# A minibinder against an L,D-transpeptidase domain

A phenylalanine on a short helix is the landmark of this site on an L,D-transpeptidase catalytic domain-containing protein from Pseudomonadota. A leucine sits on the same helix, with arginines and polar loops nearby. The binder is a 79-residue miniprotein of helices and strands.

Target sequence: MRLIPGLVASLSLGMFVFGAHADYTPVEALADSLPEADKVLVRKSERRLFLLRNGEPFREYRIALGGNPVGHKLKEGDQRTPEGDYHINWRNPNSDFHLSLSISYPNEEDIARAARKGVSAGGNIMIHGQKNGEEWFENFQQLRDWTEGCIAVTNAAMQEIWHAVPNGTPIRIEP

Starting binder: QKKEKLLTPDEMIEFIIETENLTKEEYYKIFSKVFKAENEDDGTVKFYDKDGNLLLTVKAKDGRRLVINPDGSFTLYEN

Computed backbone of the complex, before any changes:
């Protein structure tokens, strides 16, 4: 369990004005109390994302994938979600999709393979929430694979992932 | 006093899998292409791809009705 000394200071904020996240929601406060993940595991065939600590899953989320969900991403525009070992390399709090964590696709091997085929490997593969302004439709979207290759979750799940998963965390994406 | 249940995404997936006798793999092969769903008058929901091709028709059994709500969630009405 991660101890968050700053959480006490954060709890002093007004609870119900939620512009640009200057204030808390109860969900954000709960997300701050989660253990820190040391690994993320994605199982594409199961449409599941797990947060792990010391080899033990402590959270599991339903995910949506790209429109061509079978197989490793080969090139830009193929709508495949990557497979393999990566890490979270940066994040966007101002995402068009609520919040985003960037996955380190393409790696050197992906780039070399794409170059041999004369194509771009693509990039900008994220874990993210729902499209801003379309979160009301979340329940339908999560029945299907609706991304261009990213890994999409509910906004509530994305809040938990955002706070539990630091940059540098390894992620393994399995078929 | 009819009963109704608002289904979560997981409950809706399980409902479709069970009703249509699918494997999870078969479900996702279809639902990687689904773009739109529409109600029919008889409590059937039809699922289409982005080009308007029909991919799946789901009819609840035993007189129950399945309905997609305007917000994209699903309600199952018991008889």
């Amino acid at each position: 369990m991660r101890l968050i000394p700053g959480l006490v200071a954060s709890l002093s904020l007004g609870m119900f004005v939620f512009g640009a996240h200057a204030d808390y929601t109860p969900v954000e406060a709960l997300a701050d109390s989660l253990p820190e993940a040391d690994k993320v595991l994605v199982r594409k065939s199961e449409r599941r994302l797990f947060l792990l600590r010391n080899g033990e899953p402590f959270r599991e989320y339903r995910i949506a994938l790209g429109g061509n969900p079978v197989g490793h991403k080969l090139k830009e525009g193929d709508q495949r979600t990557p497979e393999g070992d990566y890490h979270i390399n940066w994040r966007n709090p101002n995402s068009d999709f609520h919040l985003s964590l960037s996955i380190s696709y393409p790696n050197e091997e992906d780039i070399a393979r794409a170059a041999r085929k004369g194509v771009s490997a693509g990039g900008n593969i994220m874990i993210h929430g729902q499209k801003n302004g379309e979160e009301w439709f979340e329940n339908f979207q999560q029945l299907r694979d609706w991304t261009e290759g990213c890994i999409a979750v509910t906004n509530a799940a994305m809040q938990e992932i955002w706070h539990a998963v630091p940059n540098g965390t390894p992620i393994r994406i399995e078929p | 006093q009819k009963k109704e249940k608002l289904l979560t995404p997981d409950e809706m997936i399980e409902f479709i899998i069970e009703t249509e006798n699918l494997t999870k793999e078969e479900y996702y092969k279809i639902f990687s292409k689904v773009f739109k769903a529409e109600n029919e008058d008889d409590g059937t929901v039809k699922f289409y791809d982005k080009d308007g091709n029909l991919l799946l028709t789901v009819k609840a059994k035993d007189g129950r009705r399945l309905v997609i709500n305007p917000d994209g969630s699903f309600t199952l009405y018991e008889n």

All structures and binding outcomes here come from computational prediction, and none has been measured. Each mutant is built on and compared with the reference, the best design so far. Edits always refer to the binder.

## Y28N

Y28N is predicted to strengthen binding. On the binder's second helix, Tyr28 packs against the target's Arg47 and hydrogen-bonds to Arg62. Asn28 keeps the Arg47 contact but bonds to the target's Ser45 backbone instead, a partner that its short amide may suit well. This mutant becomes the reference.

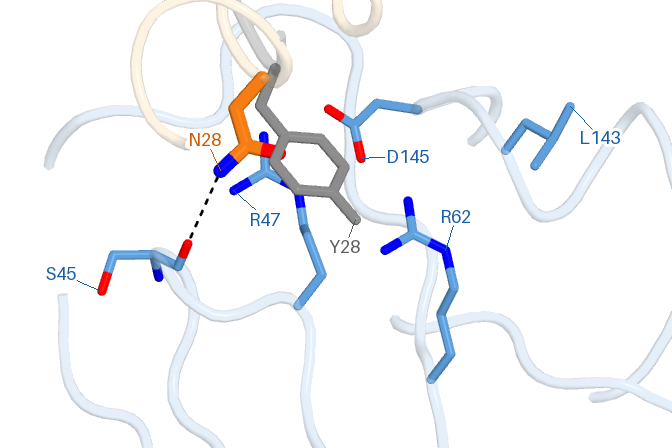
Y28N beside target Ser45, Arg47 and Arg62, with the old side chain gray, the new one orange and target residues blue. Each close-up shows one of several predicted models, with close polar atoms joined by dashes; the description keeps to bonds found in a majority of the models.

## F74V

F74V ranks far lower. Phe74, on a binder strand, packs against the target's Phe140 and Leu143, whereas the valine mutant has no reliable docking arrangement. Valine is hydrophobic and comfortable in strands, but probably too short to span both partners.

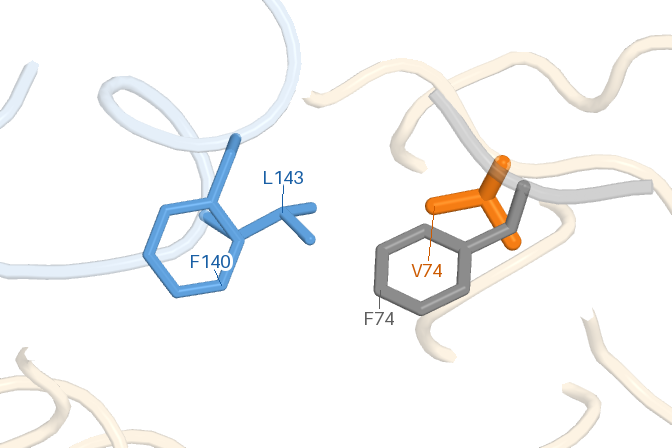
F74V overlaid on the reference pose, with target Phe140 and Leu143.

## K33H/D71Q

K33H/D71Q ranks about level with the reference, which stays. The binder's Lys33 hydrogen-bonds to the target's Asn68 and Gly67 backbone, while His33 finds no steady partner. Loop position 71 only grazes the target around Trp136 and Phe137 either way. Binder Ser32 trades packing on target Asp145 for a hydrogen bond, perhaps offsetting the losses, which include Ser73's contact with target Asn139.

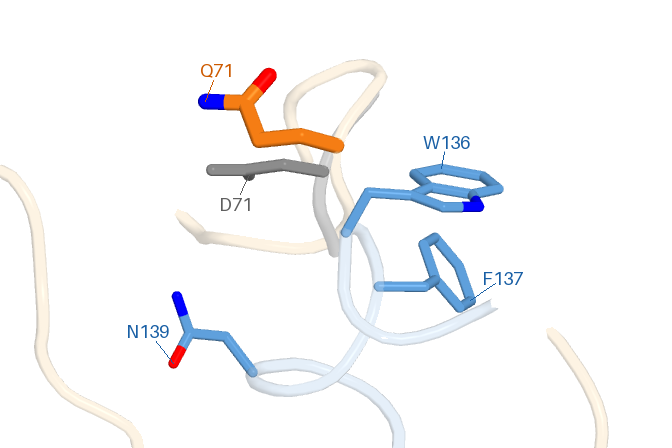
D71Q near target Trp136, Phe137 and Asn139.

## F35K/F74M

With F35K/F74M, the modelled interaction gets much weaker, and the binder cannot be placed with confidence. Its Phe35 only brushes the target's Phe140 and Arg144, while Phe74 packs on Phe140 and Leu143. Lysine could repel Arg144, and methionine replaces a flat ring with a flexible chain. Either could be responsible.

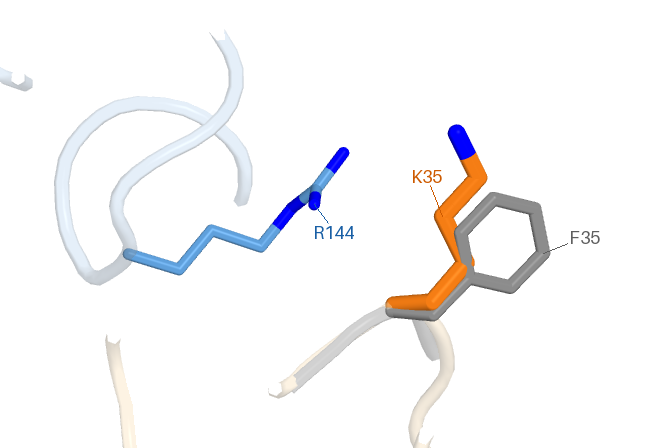
F35K overlaid on the reference pose, with target Arg144.

## P9A/F31L

P9A/F31L is predicted to destabilize the complex greatly. The binder's Phe31 packs on the target's Arg144 and makes a backbone-to-backbone hydrogen bond with Asp145. Leu31 packs on Phe140 and Arg144, and its backbone bonds to Arg144 instead. On the first helix, Pro9 skims target Asn139 and Leu143, whereas Ala9 rests on Arg62.

Binder Asp71 gains a backbone bond to target Asn139, but Asn28 loses Ser45 and Arg47, and Ser32 leaves Pro69. The second helix seems less well seated, though neither edit is tested alone.

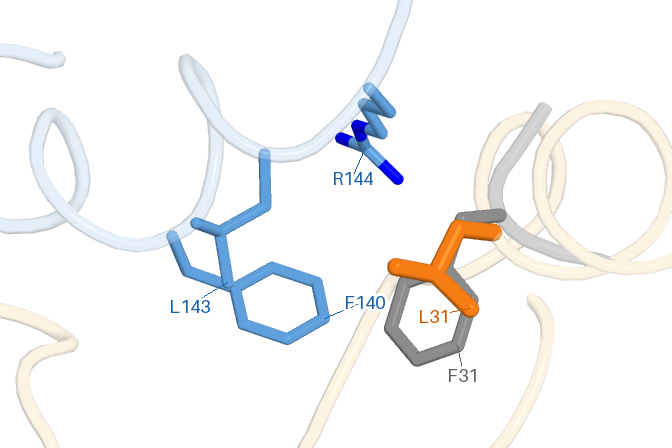
F31L with target Phe140, Leu143 and Arg144, the old binder overlaid on the new pose.

## F74Y

The predicted effect of F74Y is strongly negative, with no convincing pose. Tyrosine keeps the ring that the binder lays against the target's Phe140 and Leu143, adding only a hydroxyl. That group may crowd its neighbours or be buried without a partner, so being aromatic is apparently not enough here.

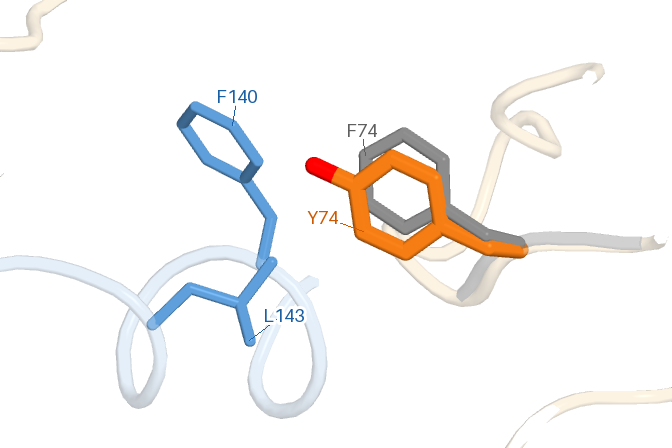
F74Y overlaid on the reference pose, beside target Phe140 and Leu143.

## I13V/K36Q

I13V/K36Q ranks higher and becomes the reference. Ile13, on the binder's first helix, packs on the target's Arg62 and Leu143. The shorter Val13 hardly reaches them, and binder Asp10 now packs against Arg62. Strand position 36 only grazes target Phe140 as lysine or glutamine. Making room around Arg62 may help, as may shedding a positive charge near an arginine-rich site.

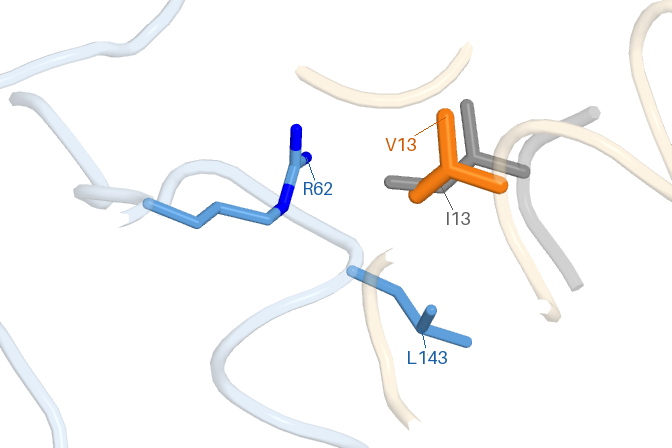
I13V with target Arg62 and Leu143.

## I17L/Y27F/E38V

I17L/Y27F/E38V is predicted to weaken binding sharply. Tyr27, on the binder's second helix, hydrogen-bonds to the target's Leu143 backbone. Phe27 lacks the hydroxyl and only brushes Leu143 and Arg62. Positions 17 and 38 have no steady target contact before or after.

The binder shifts, its Asp10 leaving target Arg62 and its Phe31 losing both the Arg144 packing and the Asp145 backbone bond. The contacts do not reveal which edit drives the movement.

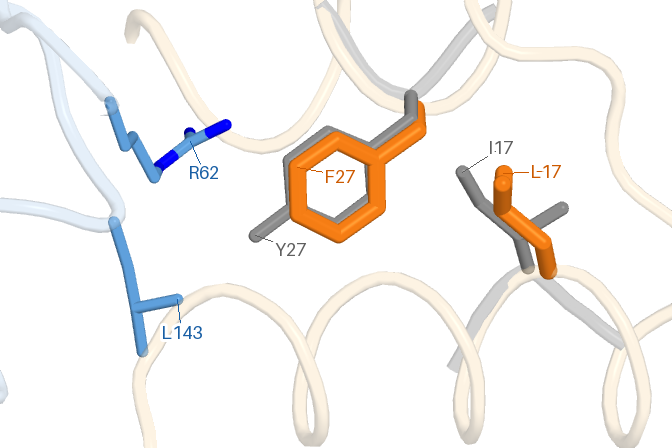
Y27F and I17L with target Arg62 and Leu143, the old binder overlaid on the new pose.

## V13T/I17L/Y27F

With V13T/I17L/Y27F, the modelled interaction gets stronger, and all three edits are carried forward. Threonine is about the size of valine, but its hydroxyl lets binder position 13 hydrogen-bond to the target's Arg62. Binder Asp10 now forms a salt bridge with that arginine, Pro9 packs against it, and Lys24 meets target Glu46.

Leu17 again has no steady contact, and Phe27 again gives up the bond to target Leu143. These shared edits are therefore tolerable in this setting. Thr13 may compensate for them, or E38V may have caused the previous drop, or both.

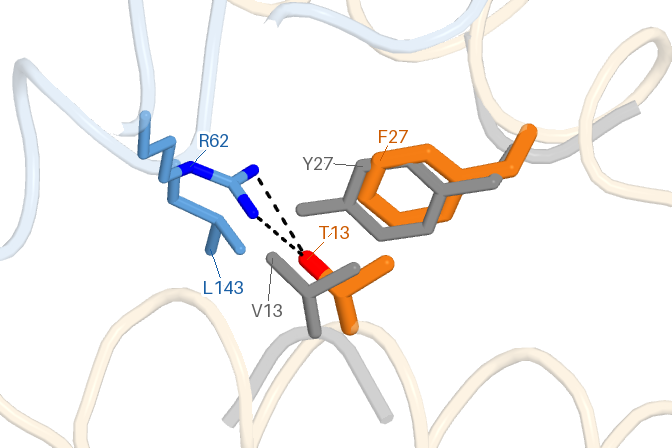
V13T and Y27F with target Arg62 and Leu143.

## T13Y/F31A

T13Y/F31A ranks far below the reference and yields no dependable pose. Tyrosine is probably bulky for the spot where the binder's Thr13 bonds to the target's Arg62. Alanine removes the Phe31 ring, which in this reference packs on target Leu143 as well as Arg144. Crowding and lost packing could each contribute.

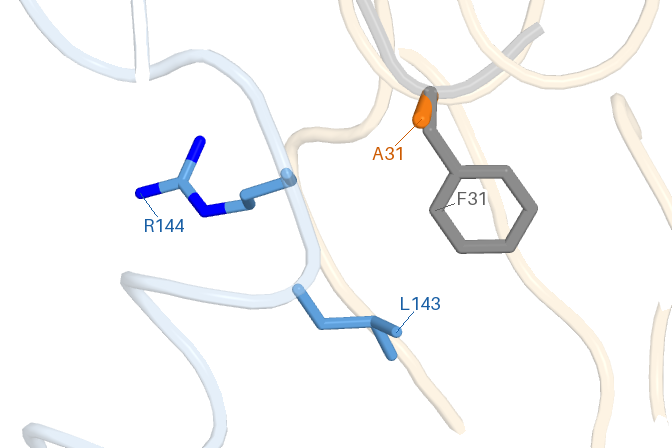
F31A overlaid on the reference pose, with target Leu143 and Arg144.

## F31P/S73A/F74Y

For F31P/S73A/F74Y, the predicted effect is heavily negative, and the binder's placement is uncertain. Proline removes the Phe31 ring and could distort the backbone that bonds to the target's Asp145. Alanine trims binder Ser73, which lies against target Asn139. F74Y already caused a large drop alone, so little can be concluded about its companions.

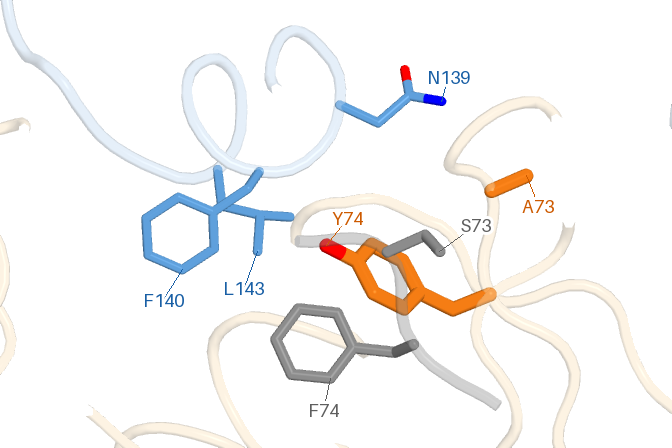
F74Y and S73A with target Asn139, Phe140 and Leu143.

## M12L/F31M

M12L/F31M is predicted to destabilize the complex severely, leaving no credible pose. The binder's Met12 and Phe31 both pack on the target's Leu143, and Phe31 also covers Arg144. The replacements remain hydrophobic, which suggests that shape matters: leucine branches where methionine extends, and methionine lacks the broad face of a ring.

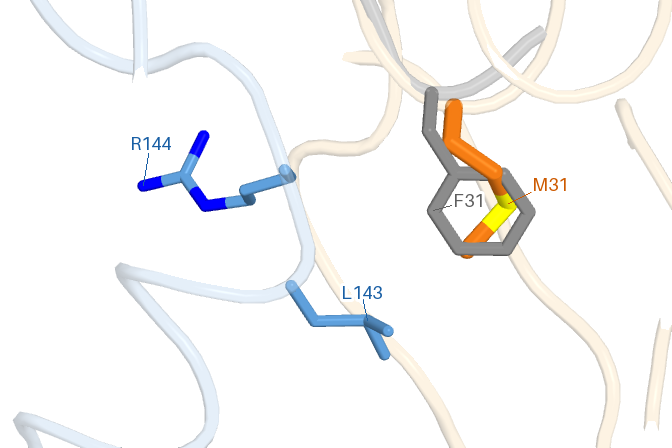
F31M overlaid on the reference pose, beside target Leu143 and Arg144.

## F47R

F47R ranks much lower, with no settled docking arrangement. The binder's strand residue Phe47 only lightly touches the target's Phe140 and Leu143 in this reference, so lost contact hardly explains the drop. Arginine may disrupt the binder's own packing or bring charge too close to that hydrophobic pair.

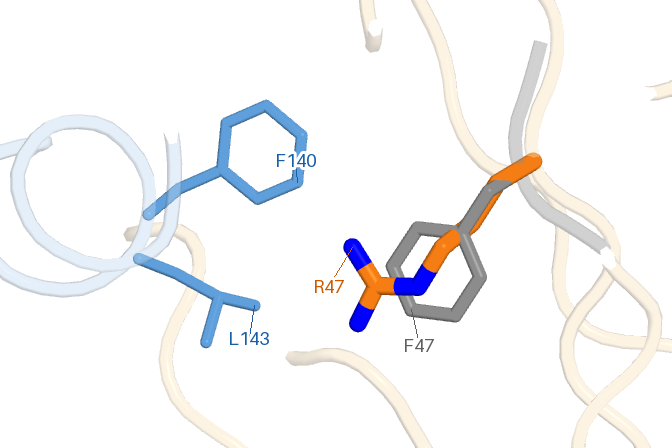
F47R overlaid on the reference pose, with target Phe140 and Leu143.

## F27I

F27I is predicted to weaken binding greatly, and no reliable pose emerges. The binder's Phe27 merely skims the target's Arg62 and Leu143, which says little about why. Both tyrosine and phenylalanine have served here, so a ring may support the second helix in a way that β-branched isoleucine cannot.

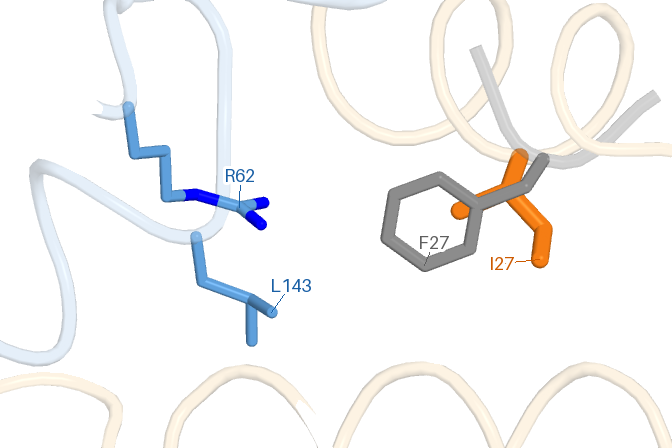
F27I overlaid on the reference pose, with target Arg62 and Leu143.

## F74R

With F74R, the modelled interaction gets far weaker, and the binder has no well-defined placement. A charged group replaces the ring that packs on the target's Phe140 and Leu143, probably at a high cost in lost hydration. Together with valine and tyrosine, this points to a need for both the shape and the nonpolar surface of phenylalanine.

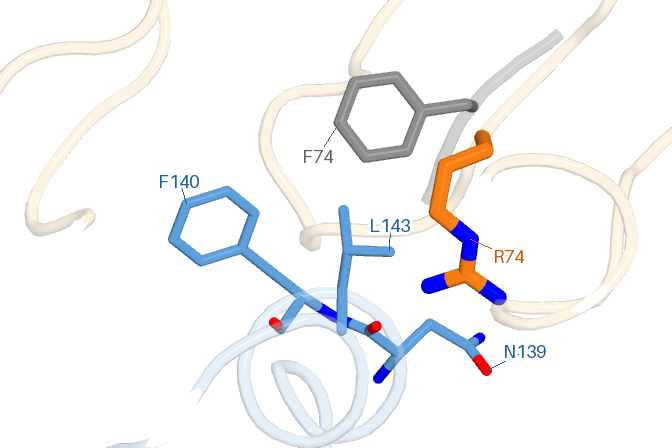
F74R overlaid on the reference pose, with target Asn139, Phe140 and Leu143.

## M12W/F47K

M12W/F47K falls far down the ranking and gives no trustworthy pose. Tryptophan may overfill the space where the binder's Met12 meets the target's Leu143. Lysine puts a positive charge at binder position 47, on the fringe of target Phe140 and Leu143. Given the result with arginine, that edit might suffice.

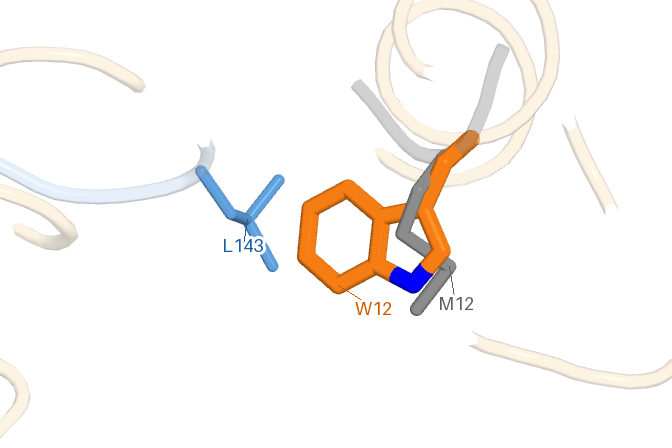
M12W overlaid on the reference pose, with target Leu143.

## K24E/F35P/Q36K

The predicted effect of K24E/F35P/Q36K is strongly negative, with no convincing complex. The binder's Lys24 packs on the target's Glu46 but lies near Arg62, so glutamate would swap one possible repulsion for another. Binder Phe35 and Gln36 only graze target Phe140, and Phe35 also brushes Arg144. Proline could disrupt their strand, while Lys36 restores a residue that earlier references tolerated.

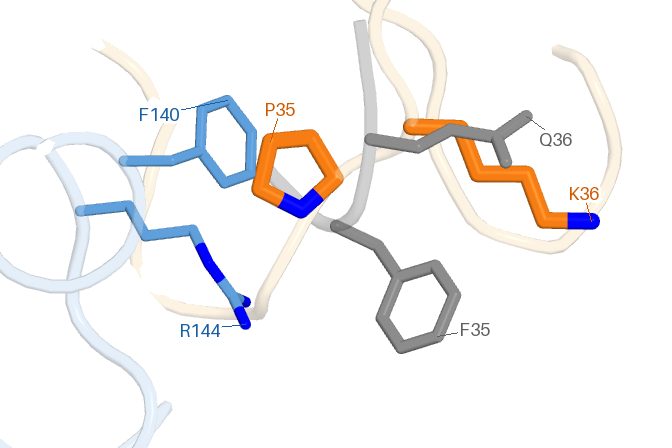
F35P and Q36K overlaid on the reference pose, with target Phe140 and Arg144.

## Q36F/A37S

Q36F/A37S is predicted to weaken binding substantially, and the pose is unresolved. The binder's Ala37 packs on the target's Phe140, so serine would bring a hydroxyl against a nonpolar ring. Phenylalanine adds bulk at position 36, which scarcely reaches the target. The two effects cannot be separated.

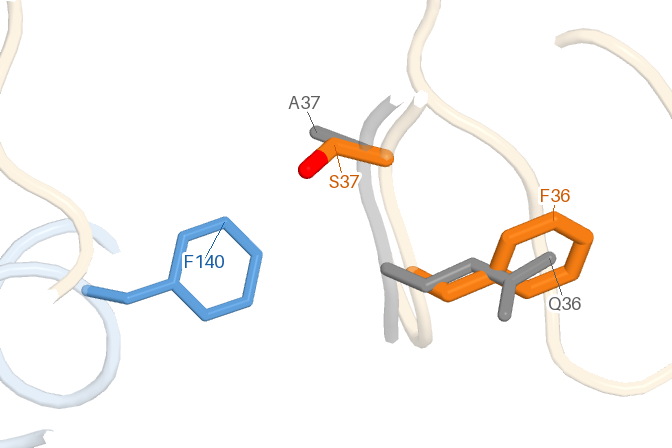
Q36F and A37S overlaid on the reference pose, with target Phe140.

## What this target wants from a binder

The best design is the reference established by V13T/I17L/Y27F. It carries I13T/I17L/Y27F/Y28N/K36Q relative to the start, ranks far higher, and has a confidently predicted interface.

Final binder: QKKEKLLTPDEMTEFILETENLTKEEFNKIFSKVFQAENEDDGTVKFYDKDGNLLLTVKAKDGRRLVINPDGSFTLYEN

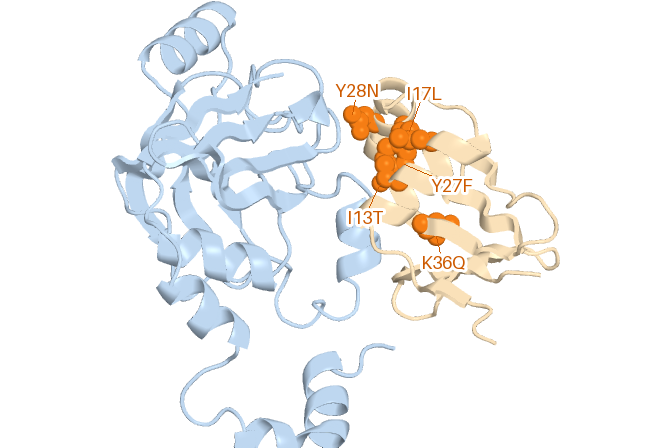
The final complex, with the target pale blue, the binder pale orange and side chains that differ from the start as orange spheres.

The predictions favor a closely fitted hydrophobic surface around the target's Phe140 and Leu143. The binder's Phe74 spans both, Ala37 and Ile68 meet Phe140, and Met12 and Phe31 meet Leu143. Phe31 also packs on target Arg144, while the backbones of binder Phe31 and Val34 bond to Asp145 and Arg144, respectively. Single edits support keeping Phe74, Phe47 and a ring at 27, although the latter two hardly touch the target. Evidence for binder Met12, Phe31, Phe35 and Ala37 comes only from combined edits.

Around that centre, the predictions favor compact polar side chains. The binder's Asn28 bonds to the target's Ser45 backbone, Thr13 bonds to Arg62, and Asp10 forms salt bridges with Arg48 and Arg62. Of these, only Asn28 has an isolated benefit. The loop bonds of binder Lys33 appear more negotiable.

The predictions argue against charge at binder positions 47 and 74, a smaller side chain or added hydroxyl at 74, and isoleucine at 27. More tentatively, they discourage bulky rings at 12 and 13, losing the ring at 31, and proline at 31 or 35.